Side-chain swaps in a minibinder against a DUF1428 domain-containing protein

The binder covers a surface made of a helix, the long loop that follows it and an adjoining strand, where aromatic side chains lie among charged ones. This surface belongs to a DUF1428 domain-containing protein from Rhodobacterales, and the binder is a helical design of 92 residues. All structures and binding changes described here are computed predictions, not observations.

Target sequence: MDFIDCMLAPVDATRLDAYKDFAAKVDAAFIKHGALEVVDCLAEDVPDGEVTSLPKAVALKEGEVVGFAWIRWPSREVRDAAYEKVFSEDPSLNEFPFDGKRMIFGGFTPIVDLMAN

Starting binder: GLTEEELEKIDWKELIKIAKKIVKDLFKEVEKLKKKDAGEDKTDQYYYQLMYDLFFERMEKEFKKNPKFKKFKNATDGLFVWLFMLEYSKRQ

Folding the sequences together gives this model.
């Protein structure tokens, strides 16, 4: 059963190139270690919300944008092994170009999984 | 964060062992807190964030006090995020 990771981070709008470079490295490493798909995004049309919102979830500050990523894994086991490998193989990935304390993440089981074509 | 030379010198087995113990302890502490907080308007997200914050605090203390790690003073956000993600995922 496929397994989905979701990640949100607050990204300083003056550091988008650094974020893109970091994302390219870590996402390539996830693919190398068994991820089926990885998509990494920066906010373009994200509401501020009243009760809650994506900005509120990461305690977004003035001058920041929400980064959003998701990863499709073929299994929970492949995903767990990959995190260990990615973490240990490229030391540069342990330095984030964003505030890691405000990053949030979670793992999800697909309950509906449709693809066009 | 840590230099490439520093990352090569870290006792990764011991570091992962410490992170694993901290996460194990935090699950126990949060379960006790959930029982104590019964009837309060606190969500699972609240307890997750508490675990995340406490994990960072305890890892920072290890890097300040533990002779094996106190020389690695630049090990902060990214390293601790990776260690938490690794060990939290294993506990579920």
């Amino acid at each position: 059963m496929d397994f989905i990771d979701c990640m949100l981070a607050p990204v300083d709008a003056t550091r988008l190139d650094a974020y893109k470079d970091f994302a390219a490295k870590v996402d390539a490493a996830f693919i190398k270690h068994g991820a089926l798909e990885v998509v990494d995004c920066l906010a373009e049309d994200v509401p501020d919300g009243e009760v809650t919102s994506l900005p509120k979830a990461v305690a977004l500050k003035e001058g920041e944008v929400v980064g959003f990523a998701w990863i499709r894994w073929p299994s929970r086991e492949v995903r767990d092994a990959a995190y260990e490998k990615v973490f240990s193989e490229d030391p540069s990935l342990n330095e984030f170009p964003f505030d890691g304390k405000r990053m949030i993440f979670g793992g999800f089981t697909p309950i509906v999984d449709l693809m066009a074509n | 964060g840590l230099t490439e030379e520093e990352l090569e010198k870290i006792d990764w087995k011991e570091l992962i062992k410490i992170a694993k113990k901290i996460v194990k302890d935090l699950f126990k502490e949060v379960e006790k807190l959930k029982k104590k907080d019964a009837g309060e308007d606190k969500t699972d997200q609240y307890y997750y964030q508490l675990m995340y914050d406490l994990f960072f605090e305890r890892m920072e203390k290890e890097f300040k006090k533990n002779p094996k790690f106190k020389k690695f003073k630049n090990a902060t956000d990214g390293l601790f995020v990776w260690l938490f993600m690794l060990e939290y995922s294993k506990r579920q």

Each variant is made from the incumbent, the best design so far, and compared with it. Swaps always refer to binder residues.

The first variant, V81Y, replaces a valine in helix 3 that rests against target F96, G100 and M103. Per the model, the swap probably impairs recognition of the target. No reliable bound arrangement emerges, and one inference is that a site suited to valine lacks room for a tyrosine ring.

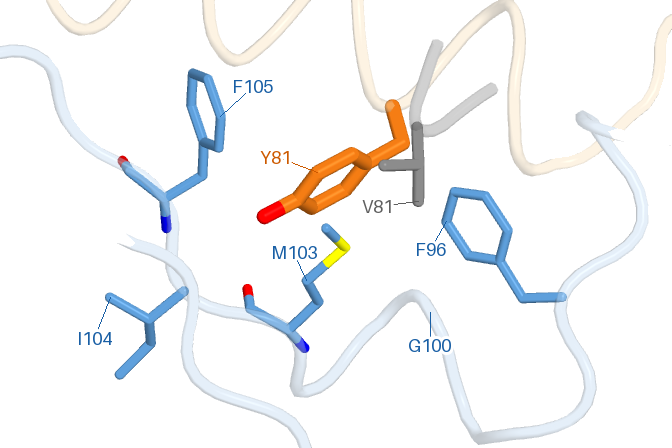
V81Y, with the old side chain in gray, the new one in orange and target F96, G100, M103 and F105 in blue. In every panel, a dashed line is a polar contact in that particular model; the discussion ignores those that don't recur across predictions.

G78R replaces a helix 3 glycine that just brushes target N94 and F96. For binding to the target, it is predicted to be detrimental. The variant cannot be placed with confidence. The helix may pass too close to the target loop here to admit a long, charged side chain.

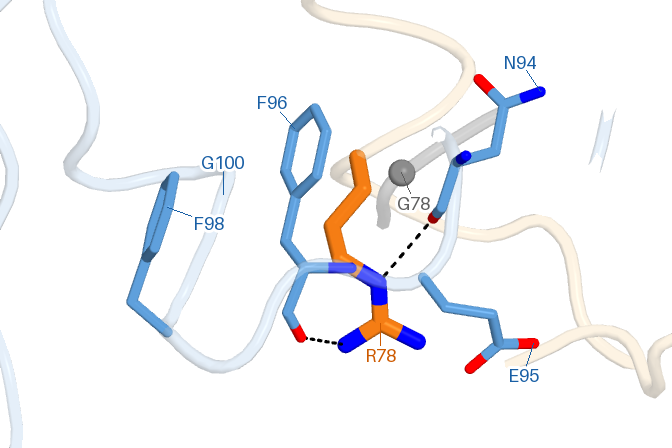
G78R beside target N94, E95 and F96.

F84L/S89E changes two helix 3 residues: the phenylalanine lies against target F105, and the serine hydrogen-bonds to target R76 and R79. With both in place, predicted binding rises sharply, and this variant becomes the incumbent. E89 forms salt bridges with both arginines, while L84 only grazes F105. The binder also shifts, moving its W12 from target F87 to S88, P91 and N94. Either charge pairing or a better seating allowed by the smaller leucine could be responsible; this variant alone cannot separate them.

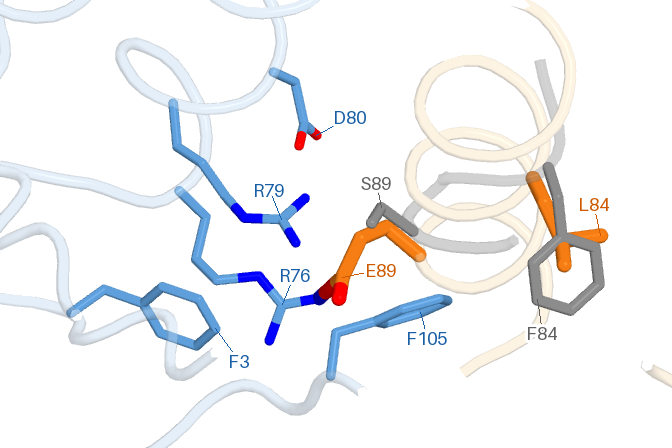
F84L/S89E with target R76, R79, D80 and F105.

Q49L/L79Y alters a helix 2 glutamine that touches target K101 and a helix 3 leucine that touches target N94. The modelled result is a large regression from the incumbent. No trustworthy structure is available to explain it. Crowding by the tyrosine and loss of a polar group beside the lysine are both plausible.

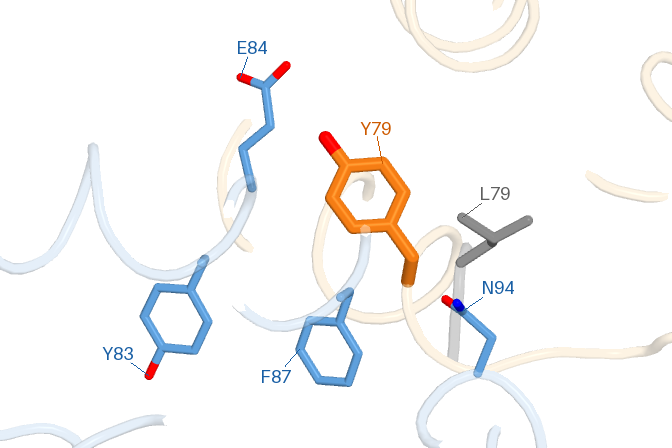
L79Y with target Y83, E84, F87 and N94.

A75L/W82F changes an alanine against target N94 and a tryptophan set among target F30, Y83, F87 and F96, both in helix 3. The tryptophan also hydrogen-bonds to target N94 and the L93 backbone. The predicted effect on binding, judged against the incumbent, is a large reduction. L75 meets target E95, and F82 contacts target Y83, E84 and F87 but reaches neither F30 nor F96. A smaller ring with no hydrogen-bond donor is a likely cause, although the leucine may contribute.

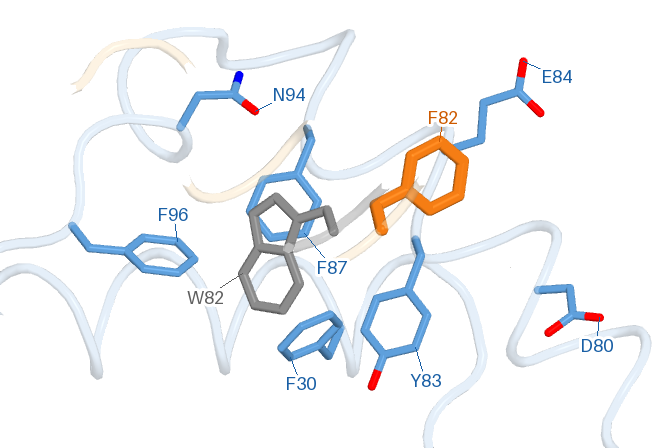
W82F among target F30, Y83, F87, N94 and F96.

D53A removes a helix 2 aspartate that forms a salt bridge with target K101. For this swap, computed binding is lower. Alanine keeps no lasting contact with the target, which suggests that the charge pair helps secure helix 2.

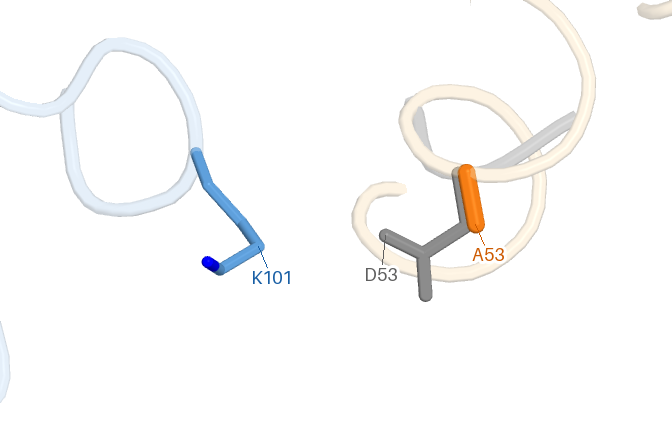
D53A and target K101.

A75H replaces only the alanine that sits against target N94. Per the model, it probably weakens recognition. Histidine touches both P91 and N94 of the target, but binder I16 and K20 leave target F87, and binder D77 loses its hydrogen bond to the target G100 backbone. Added bulk seems to gain local contact at the expense of the wider fit.

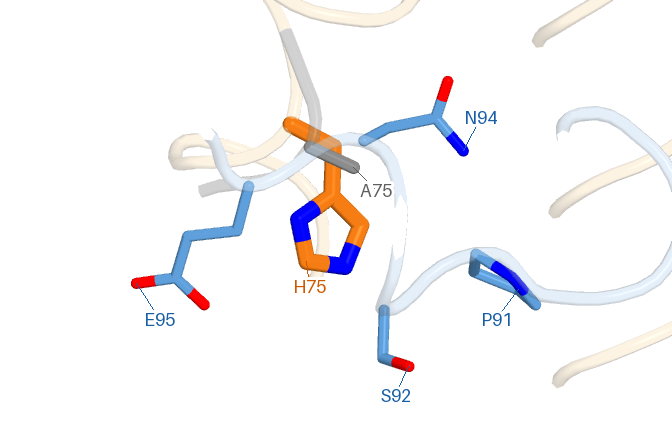
A75H near target P91, S92, N94 and E95.

F72M/D77N changes a loop phenylalanine resting on target P91 and a helix 3 aspartate that touches target F96 and hydrogen-bonds to the G100 backbone. For binding, the pair is predicted to be about neutral, and the incumbent stays. M72 has no stable partner, whereas N77 bonds to the backbone of target F98 and G100. A loss and a gain may cancel, or both may be small.

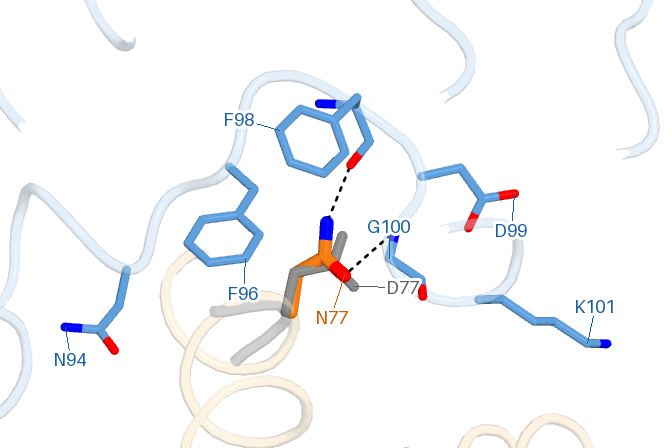
D77N beside target F96, F98, D99 and G100.

I16S/Y88F replaces a helix 1 isoleucine lying against target F87 and S88, along with a helix 3 tyrosine that has no persistent target contact. With these swaps in place, predicted binding falls steeply. Neither new residue engages the target, and binder K20 loses its salt bridge with target E84. Removing the isoleucine's nonpolar surface is the more apparent explanation, but an indirect effect of Y88F is not excluded.

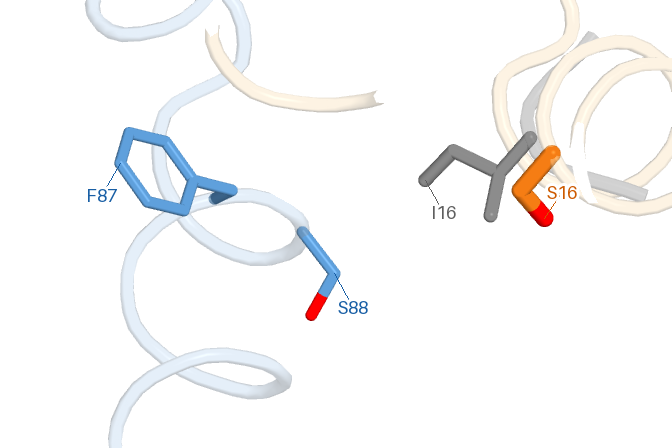
I16S with target F87 and S88.

A75N/L83H exchanges two helix 3 residues, the alanine against target N94 and a leucine against target F87. The computed outcome is a major step back from the incumbent. The complex is too uncertain for contacts to be read. Histidine may suit the phenylalanine surface less well than leucine does, and asparagine again enlarges position 75.

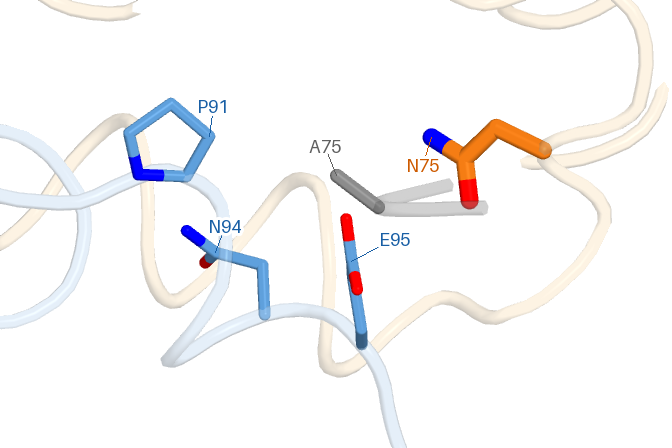
A75N, laid onto the earlier design's pose, with target P91, N94 and E95.

Q49A shortens the glutamine that lies along target K101. Its expected effect on binding is neutral, and it is not carried forward. Alanine makes only a glancing contact with the lysine, so the glutamine side chain appears to contribute little.

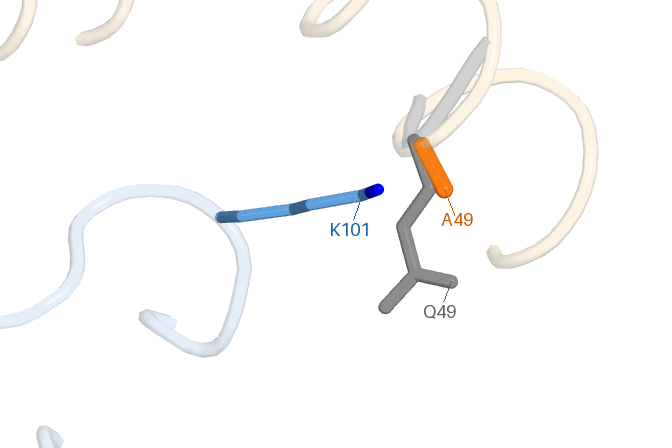
Q49A and target K101.

Y48L/L84K replaces a helix 2 tyrosine, which hydrogen-bonds to the target G100 backbone and touches K101 and F105, and the leucine that grazes target F105. For this pair, modelled binding is roughly steady, and the incumbent is retained. L48 loses regular contact, and K84 remains at the margin of F105. New contacts elsewhere, including binder V81 against F105, may compensate.

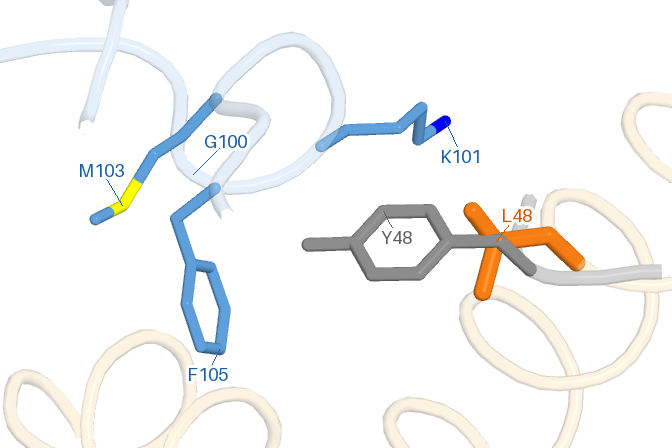
Y48L with target G100, K101, M103 and F105.

E89S restores the starting serine in place of the glutamate paired with target R76 and R79. Per the model, it probably enhances recognition, and the variant becomes the incumbent. Serine hydrogen-bonds to target R76 and D80, and binder V81 gains contact with target F105. A small hydroxyl may suit this mixed-charge patch better than a carboxylate near D80. The design now differs from the start only by F84L, which isolates that swap as sufficient for a large predicted gain.

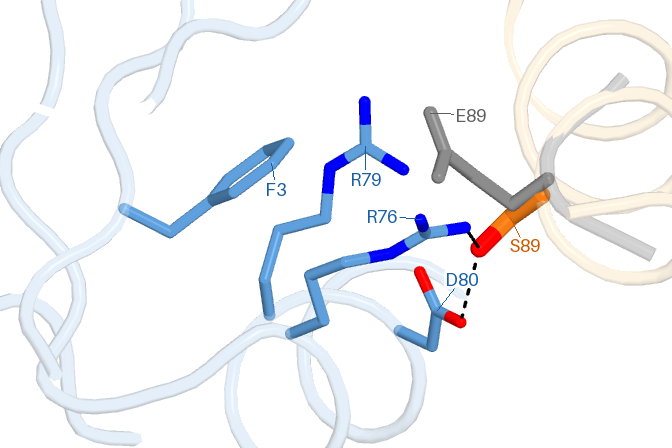
E89S with target R76, R79 and D80.

N74K/M85R changes two helix 3 residues, an asparagine against target E95 and a methionine against target M7, Y83 and F105. For binding, the pair is predicted to be beneficial, and both swaps enter the incumbent. R85 keeps the contacts with Y83 and F105 and adds a salt bridge to target D5, though it also approaches the positive target R79. K74 still touches E95, without a salt bridge. The new charge pair with D5 is an attractive explanation, but neither swap is tested alone.

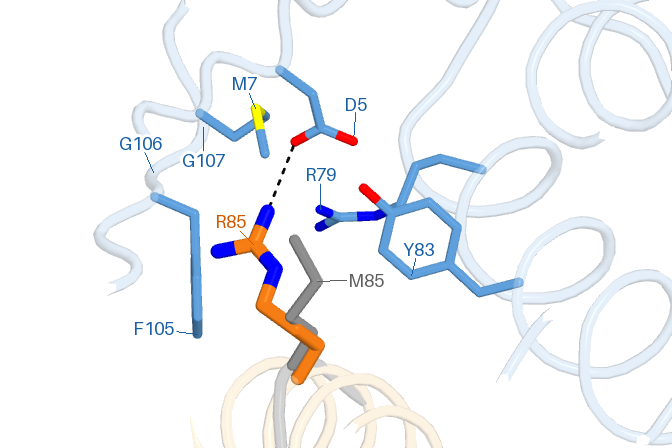
M85R with target D5, M7, R79, Y83 and F105.

W12S/L79T replaces the helix 1 tryptophan, which covers target P91 and N94 and hydrogen-bonds to the S88 backbone, and the leucine whose backbone now bonds to target N94. With these swaps in place, computed binding falls. S12 scarcely reaches P91, and T79 only skims N94. The smaller polar residues probably leave this stretch of the target poorly covered, though their separate shares are unknown.

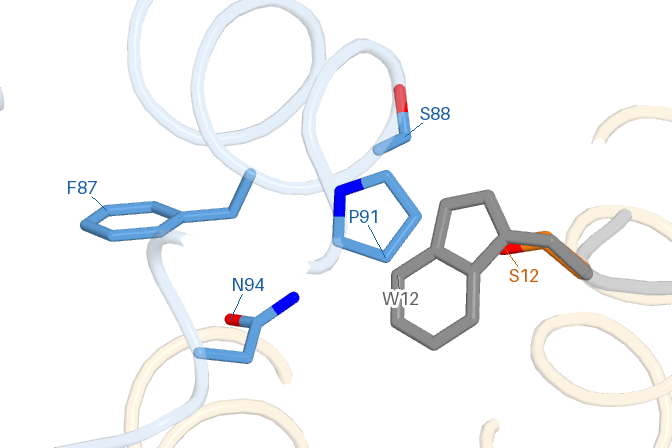
W12S near target F87, S88, P91 and N94.

F72K replaces the loop phenylalanine that rests on target P91. The prediction is a large regression from the incumbent. Lysine finds no stable partner, and binder W12 loses its hold on target S88 and N94. Methionine also gave up the P91 contact, in F72M/D77N, without a net penalty, so that contact alone may not explain the result. A charge here may instead disturb the packing that positions W12.

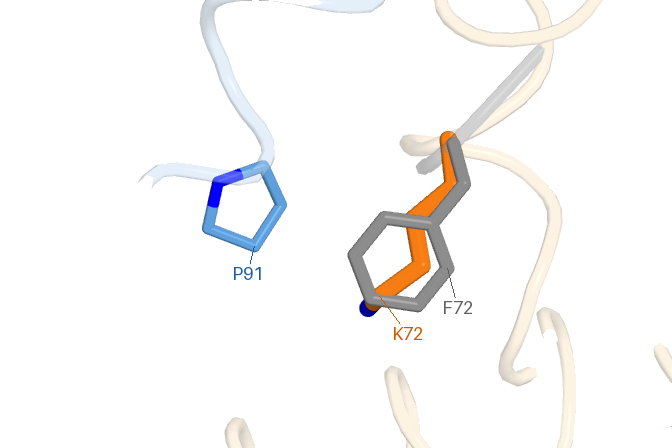
F72K and target P91.

The best design overall is N74K/F84L/M85R relative to the start. It is predicted to bind far better than the starting binder, and its interface is modelled with confidence.

Final binder: GLTEEELEKIDWKELIKIAKKIVKDLFKEVEKLKKKDAGEDKTDQYYYQLMYDLFFERMEKEFKKNPKFKKFKKATDGLFVWLLRLEYSKRQ

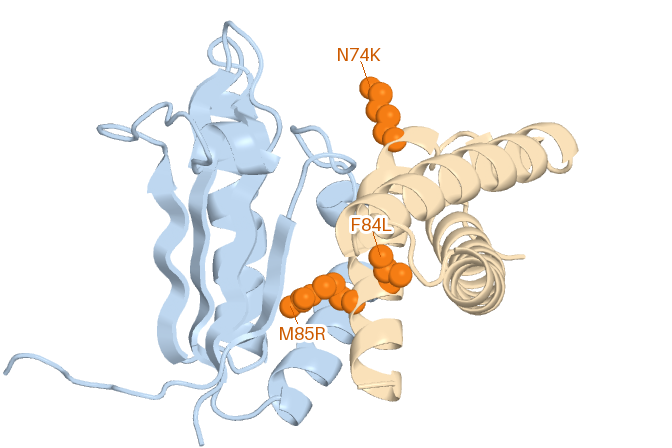
The final complex, with the target in pale blue, the binder in pale orange and the side chains changed by N74K/F84L/M85R as orange spheres.

The predictions favor a binder whose helix 3 carries the interface, with a compact nonpolar V81 against target F96, M103 and F105, and a large aromatic hydrogen-bond donor, W82, at target F87 and N94. Positions 75 and 78 do best small, and leucine is strongly preferred to phenylalanine at 84 despite touching less. Serine is favored at 89, beside target R76 and D80. Arginine at 85 and lysine at 74, facing target D5 and E95, are favored as a pair.

Around this helix, the predictions support an acidic D53 opposite target K101 and a nonpolar residue at 72. They also support keeping binder W12, I16, L79 and L83, although that evidence comes from double swaps, while positions 48 and 49 appear more tolerant. They argue against added bulk at 75, 78 or 81, against lysine at 72, and against trading large hydrophobic side chains for small polar ones. Nor do they reward every salt bridge: where acidic and basic target residues sit together, a small neutral side chain can fare better.